# Nanobody swaps against a helix-turn-helix protein

The target is a helix-turn-helix domain-containing protein from Eubacteriales, possibly a single domain of it.

Target sequence: MSAKRCAGNEPVSSNILRIIQEKGYKQCAVAKKAGYSKAVFCNIVNDYRVIRPSDILRIADALGVAPDELLQLNNQGA

Starting nanobody: QVQLVESGGGVVQPGRSLRLSCAASGFTGIVVNAGWYRQAPGKQRELVASIMYSSGSTNYADSVKGRFTISRDNSKNTMYLQMNSLKPEDTAVYYCARLEISLGPDGGFHLYWGQGTQVTVSS

Computed backbone of the complex, before any changes:
């Protein structure tokens, strides 16, 4: 099954991946802590699933950051 | 129909000032973050300044700190970039960007872009 990438996940998806890397987390552990299957979380961070406001709260909590950190603009912008 | 309309660009001498405006209209979502990007010839687009609408917190690129100020007027739904002590290296197309939460059934985050306004600093 081929899925199109979502235009609406930046800057949020890039912020999630950056924070995972900065904190040294495993993506699968973050997915579990946030209550997602590995597949669903993979689709979120790779822009195959639209990120919703409820996703922000769950993921921010799992990452141990304020929701605003997921919403920061970055140099990629687009 | 949503629109971001930039204005205030132009050609000025080094050391002069310009103020850019970004007027937003037609938006039905909730703005969460907004900012100014620029792209100079031969360079990648870079974030210049941003403001988080929930807190009013601002961020600036190191190259513009102390010279540029981002601000907003919520009553006019307009964001501004005050650019003081302009240098030739500030020459670029400046774009406003606005991140909103969509309130519709396909809710999510949407990053909107203006058309760009040219700023040229040369003697």
């Amino acid at each position: 099954m081929s899925a199109k990438r979502c235009a609406g996940n930046e800057p949020v998806s890039s912020n999630i991946l950056r924070i995972i890397q900065e904190k040294g987390y495993k993506q699968c552990a973050v997915a579990k802590k946030a209550g997602y299957s590995k597949a669903v979380f993979c689709n979120i961070v790779n822009d195959y699933r639209v990120i919703r406001p409820s996703d922000i709260l769950r993921i921010a909590d799992a990452l141990g950051v304020a929701p605003d950190e997921l919403l920061q603009l970055n140099n990629q912008g687009a | 129909q949503v629109q971001l309309v930039e204005s205030g660009g132009g050609v000025v001498q080094p050391g002069r000032s310009l103020r850019l405006s970004c007027a937003a209209s037609g938006f039905t979502g909730i703005v969460v973050n907004a900012g100014w990007y620029r792209q100079a010839p031969g360079k990648q687009r870079e974030l210049v300044a941003s403001i988080m609408y929930s807190s009013g917190s601002t961020n600036y690129a190191d190259s513009v700190k102390g010279r540029f100020t981002i601000s907003r007027d919520n009553s006019k739904n307009t964001m501004y970039l005050q650019m003081n002590s302009l240098k030739p290296e500030d020459t670029a197309v400046y774009y406003c960007a606005r991140l909103e939460i969509s309130l519709g059934p396909d809710g999510g985050f949407h990053l909107y872009w203006g058309q760009g306004t040219q700023v040229t600093v040369s003697s």

The site combines nonpolar target residues, including P11, I51, P53, I56, L71 and L73, with the acidic D68. Residues are numbered sequentially along each chain, not by an antibody scheme, and belong to the binder unless marked as the target's. Every structure and outcome here is a computed prediction, with nothing measured at the bench.

## Candidate 1

Q: What happens with S50M in CDR2 and L111S in CDR3?

A: The nanobody is predicted to bind more weakly, so the start remains the parent sequence. S50 rests against target L73, while L111 grazes target E10, L73 and G77. The candidate cannot be placed reliably, leaving the cause open.

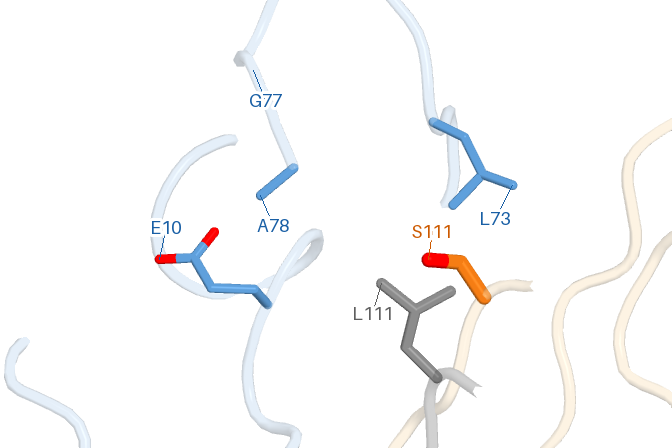
L111S is shown with the old side chain in gray, the new one in orange, and target E10, L73 and G77 in blue. The close-ups each come from a single predicted structure, whose polar contacts are dashed; the text follows the consensus of the predictions, so the two can differ.

## Candidate 2

Q: How do M52N in CDR2 and F109R in CDR3 fare?

A: Predicted binding weakens, and both are dropped. M52 lies against target D68 and L71, and F109 against target V12, I51, P53, I56 and L71. No dependable complex emerges, but polar replacements plausibly suit this largely greasy surface poorly.

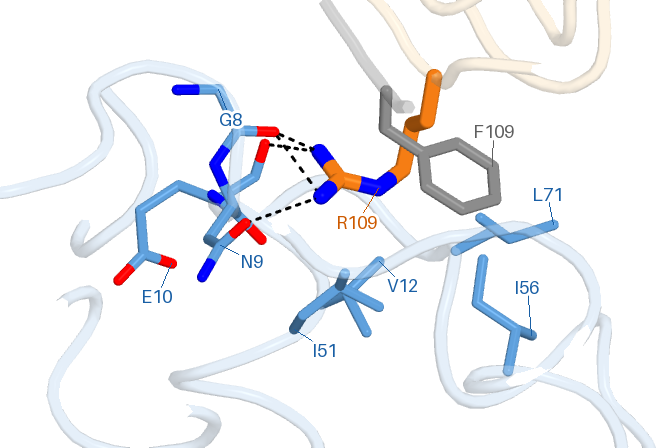
F109R appears with target V12, I51, I56 and L71.

## Candidate 3

Q: What about N33R in CDR1, together with F109Y?

A: This pair is predicted to bind far more weakly and is discarded. N33 hydrogen-bonds to the backbone of target L71 and touches target L73. Arginine may crowd that spot, and tyrosine may bury a hydroxyl, though the new arrangement is too uncertain to tell.

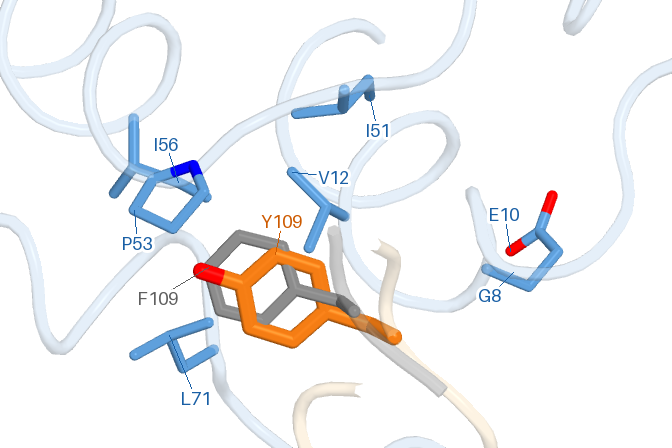
F109Y is drawn with target I51, P53, I56 and L71.

## Candidate 4

Q: What follows from M52F plus I101L in CDR3?

A: Predicted binding is about the same, so the parent sequence stays. F52 keeps methionine's contacts with target D68 and L71 and adds target Q72. L101 settles against target P53, which isoleucine only brushes, and H110 meets target A7 and G8. Extra contact alone brings no clear benefit.

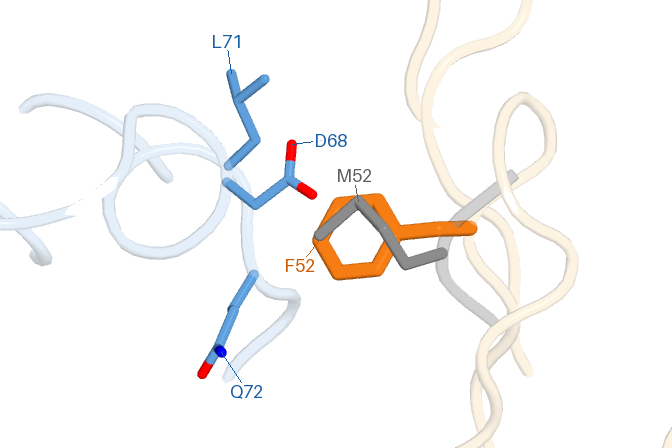
M52F is shown beside target D68, L71 and Q72.

## Candidate 5

Q: How does CDR1 respond to V32F and N33L?

A: Much weaker binding is predicted, and neither swap is kept. V32 sits against target L71, whose backbone bonds to N33. Leucine's side chain cannot make that bond, and both replacements may be too bulky, but no trustworthy pose confirms this.

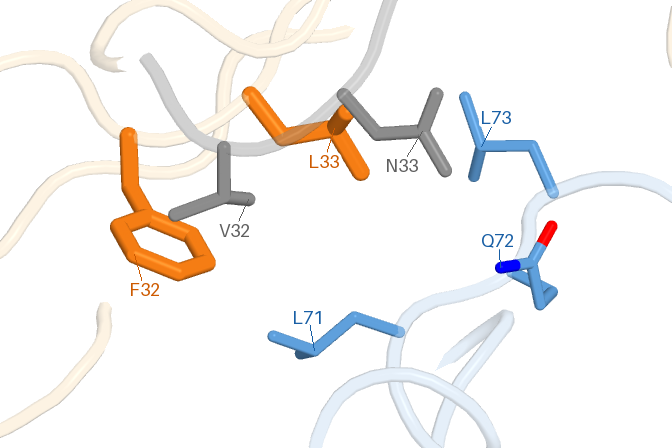
V32F and N33L appear with target L71, Q72 and L73.

## Candidate 6

Q: What do N33G and I101L do together?

A: The candidate is predicted to bind more tightly and becomes the parent sequence. Glycine gives up the hydrogen bond to target L71 and makes no lasting contact, while L101 engages target P53 more fully. Relieved crowding at position 33 may outweigh the lost bond, although neither swap is tested alone.

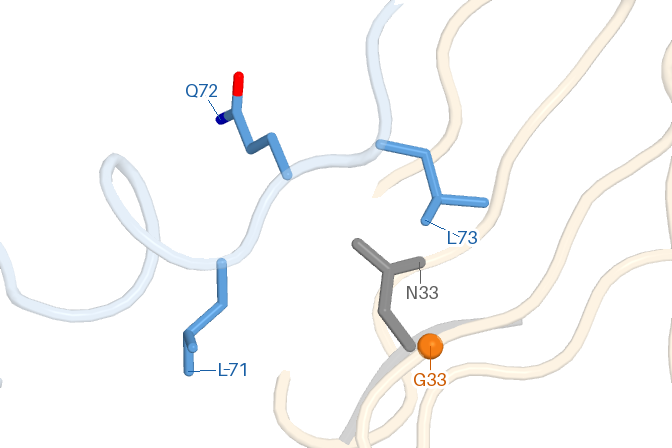
N33G is drawn with target L71, Q72 and L73.

## Candidate 7

Q: Where do M52R and L101I lead?

A: Expected binding hardly changes, and neither carries forward. Binder R52 forms salt bridges with target D68 and E69 and a hydrogen bond to target Q72, but leaves target L71. I101 eases away from target P53. Polar gains may offset nonpolar losses.

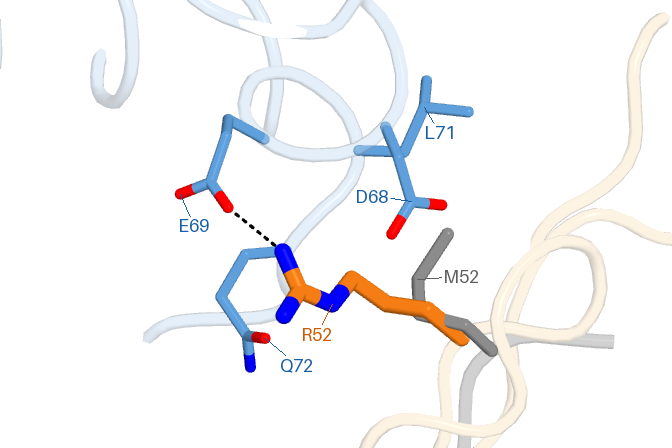
M52R is shown with target D68, E69, L71 and Q72.

## Candidate 8

Q: What if L101I comes with S54N in CDR2?

A: The nanobody is predicted to bind about as tightly, leaving the parent sequence in place. Serine and asparagine both merely skim target D68. I101 loosens its contact with target P53 as F109 picks that residue up, perhaps compensating.

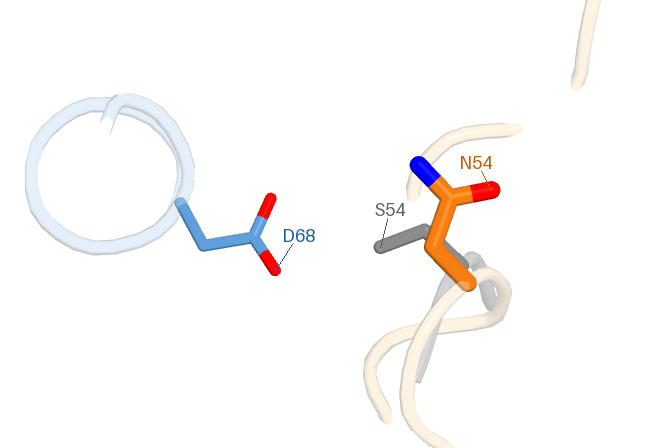
S54N appears beside target D68.

## Candidate 9

Q: How does CDR3 take L101M and L111H?

A: It leaves the nanobody predicted to bind more weakly, so both leucines stay. L101 leans on target P53, and L111 lightly touches target E10 and L73. Without a reliable new pose, the contacts cannot explain the decline.

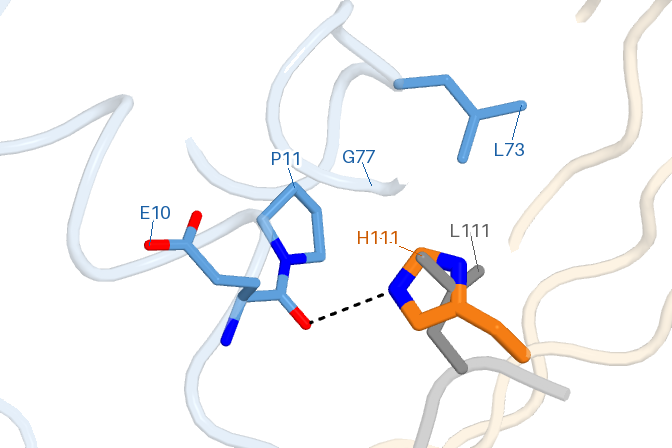
L111H is drawn with target E10, P11, L73 and G77.

## Candidate 10

Q: What comes of S55T in CDR2 and L99M in CDR3?

A: Modelled binding is weaker, and the pair is set aside. Position 55 grazes target D68 either way. M99 retains leucine's contact with target P11 and also reaches target L71, so the contacts offer no obvious reason.

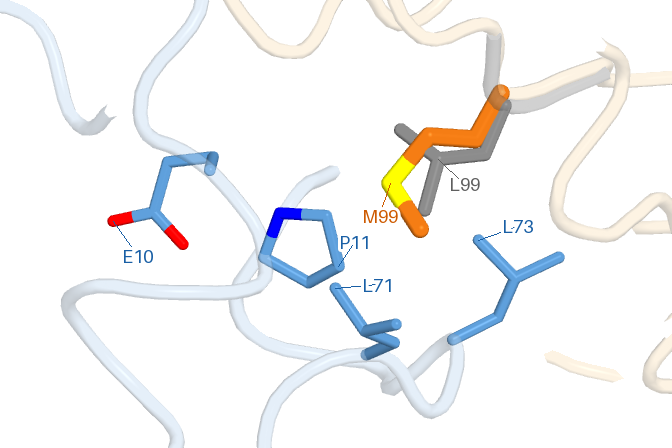
L99M is shown with target P11, L71 and L73.

## Candidate 11

Q: What is the effect of S55K, L101F and F109V?

A: Predicted binding stays roughly level, and the parent sequence is retained. V109 touches target N9 and V12 but abandons target I51, I56 and L71. F101 now covers target I56 and L71 as well as P53, suggesting that one ring can stand in for another. K55, like serine, scarcely meets target D68.

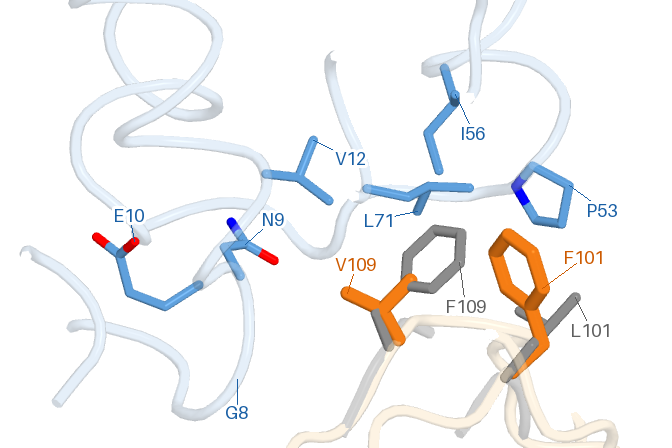
F109V and L101F appear with target V12, P53, I56 and L71.

## Candidate 12

Q: How do A34W in CDR1, M52I and F109N fare?

A: The trio is predicted to bind more weakly and is dropped. W34, like alanine, only brushes target L73, and I52 trades target L71 for Q72. N109 hydrogen-bonds to the backbone of target G8 and E10, which probably cannot replace phenylalanine's nonpolar packing.

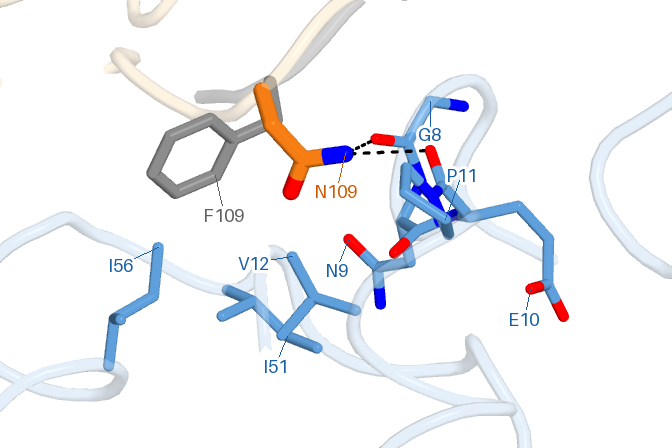
F109N is drawn with target G8, E10, V12, I51 and I56.

## Candidate 13

Q: What happens with V32I and the CDR3 swap H110I?

A: This candidate is predicted to bind far more tightly, making it the parent sequence. I32 keeps valine's contact with target L71. Whereas H110 skims target G8, I110 lies against target R5, possibly along its hydrocarbon stem. Elsewhere, L4, L99 and F109 gain contacts with target A3, L71 and R52, respectively. The broader fit may explain the gain, which belongs to both swaps jointly.

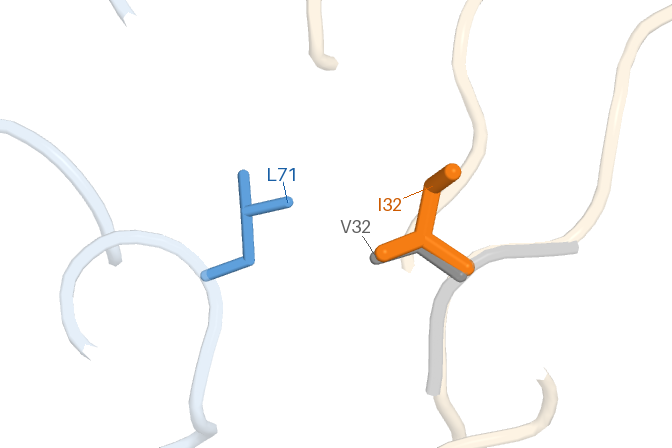
V32I is shown beside target L71.

## Candidate 14

Q: What about F109K with L111Y?

A: Predicted binding is far weaker, and both are rejected. In the parent sequence, F109 nestles among target I51, R52, P53, I56 and L71, while L111 touches target E10 and pairs backbones with target C6. The new pose is uncertain, but a charge in the ring's mostly nonpolar site is a likely cost.

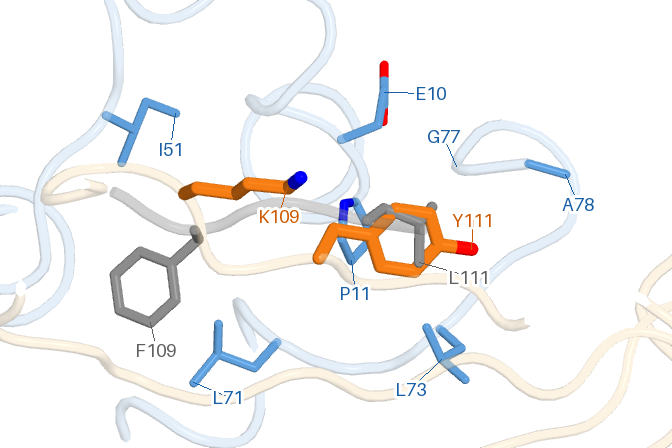
F109K and L111Y appear with target E10, I51, L71 and L73.

## Candidate 15

Q: What do L99W and Y112W do in CDR3?

A: With them, the nanobody is predicted to bind much more weakly, so neither stays. W99 keeps target P11 and L71, adds target V12 and L73, and hydrogen-bonds to the backbone of target L71. W112 adds target K4 to A3 and R5. However, I32 loses target L71 and M52 loses target D68, suggesting that the added bulk displaces neighboring loops.

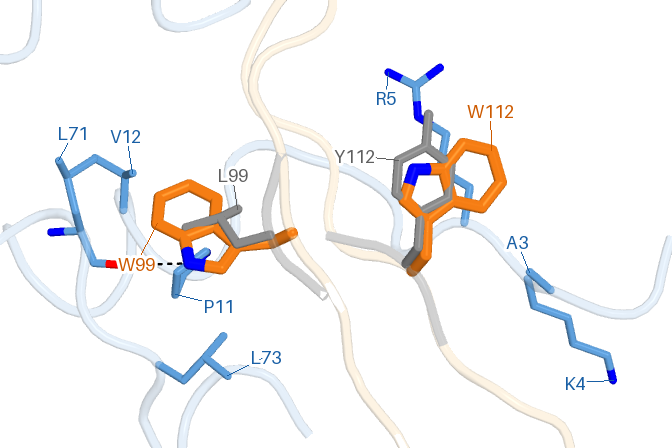
L99W and Y112W are drawn with target A3, K4, R5, P11 and L71.

## Candidate 16

Q: Where do I32V, G33A and I110Y lead?

A: Tighter binding is predicted, and all three are kept. V32 still meets target L71, and A33 lightly touches target L71 and L73, where glycine has no stable contact. Y110 extends from target R5 to V50, and F109 gains a backbone hydrogen bond with target I51, though W113 loses target C6. The ring may help seat CDR3, but its contribution is not isolated.

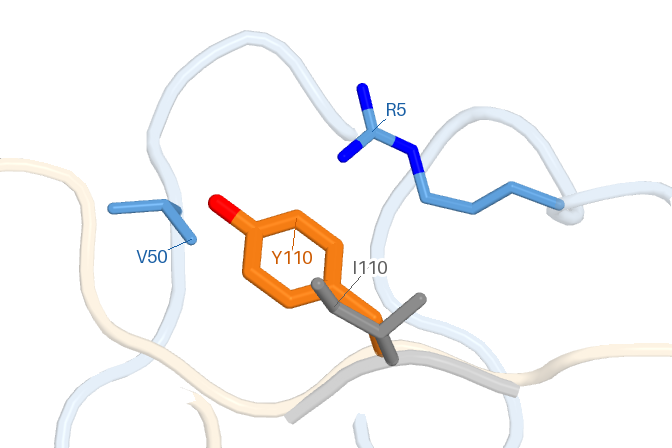
I110Y is shown with target R5 and V50.

## What this target wants

Candidate 16 is the best overall and is predicted to bind far more tightly than the start. Its net swaps are N33A, I101L and H110Y.

Final nanobody: QVQLVESGGGVVQPGRSLRLSCAASGFTGIVVAAGWYRQAPGKQRELVASIMYSSGSTNYADSVKGRFTISRDNSKNTMYLQMNSLKPEDTAVYYCARLELSLGPDGGFYLYWGQGTQVTVSS

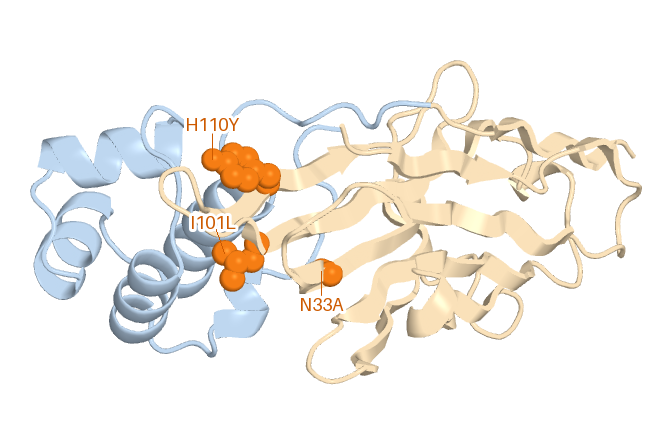
The final complex shows the target in pale blue, the binder in pale orange, and side chains that differ from the start as orange spheres.

The predictions favor a nonpolar core. F109 covers the patch around target I51, I56 and L71, L101 meets target P53, and V32, M52 and L99 gather around target L71. Y37, L47 and S50 flank target L73, while V2, W113 and L111 form backbone hydrogen bonds with target A3, K4 and C6, respectively.

They also favor a small residue at 33, leucine at 99, and isoleucine or tyrosine at 110 against target R5. They disfavor bulk at 33, larger side chains at 99, replacing L111, and polar or charged residues at 109, where valine is tolerated in a candidate carrying F101. Because every candidate combines swaps, these preferences remain inferences.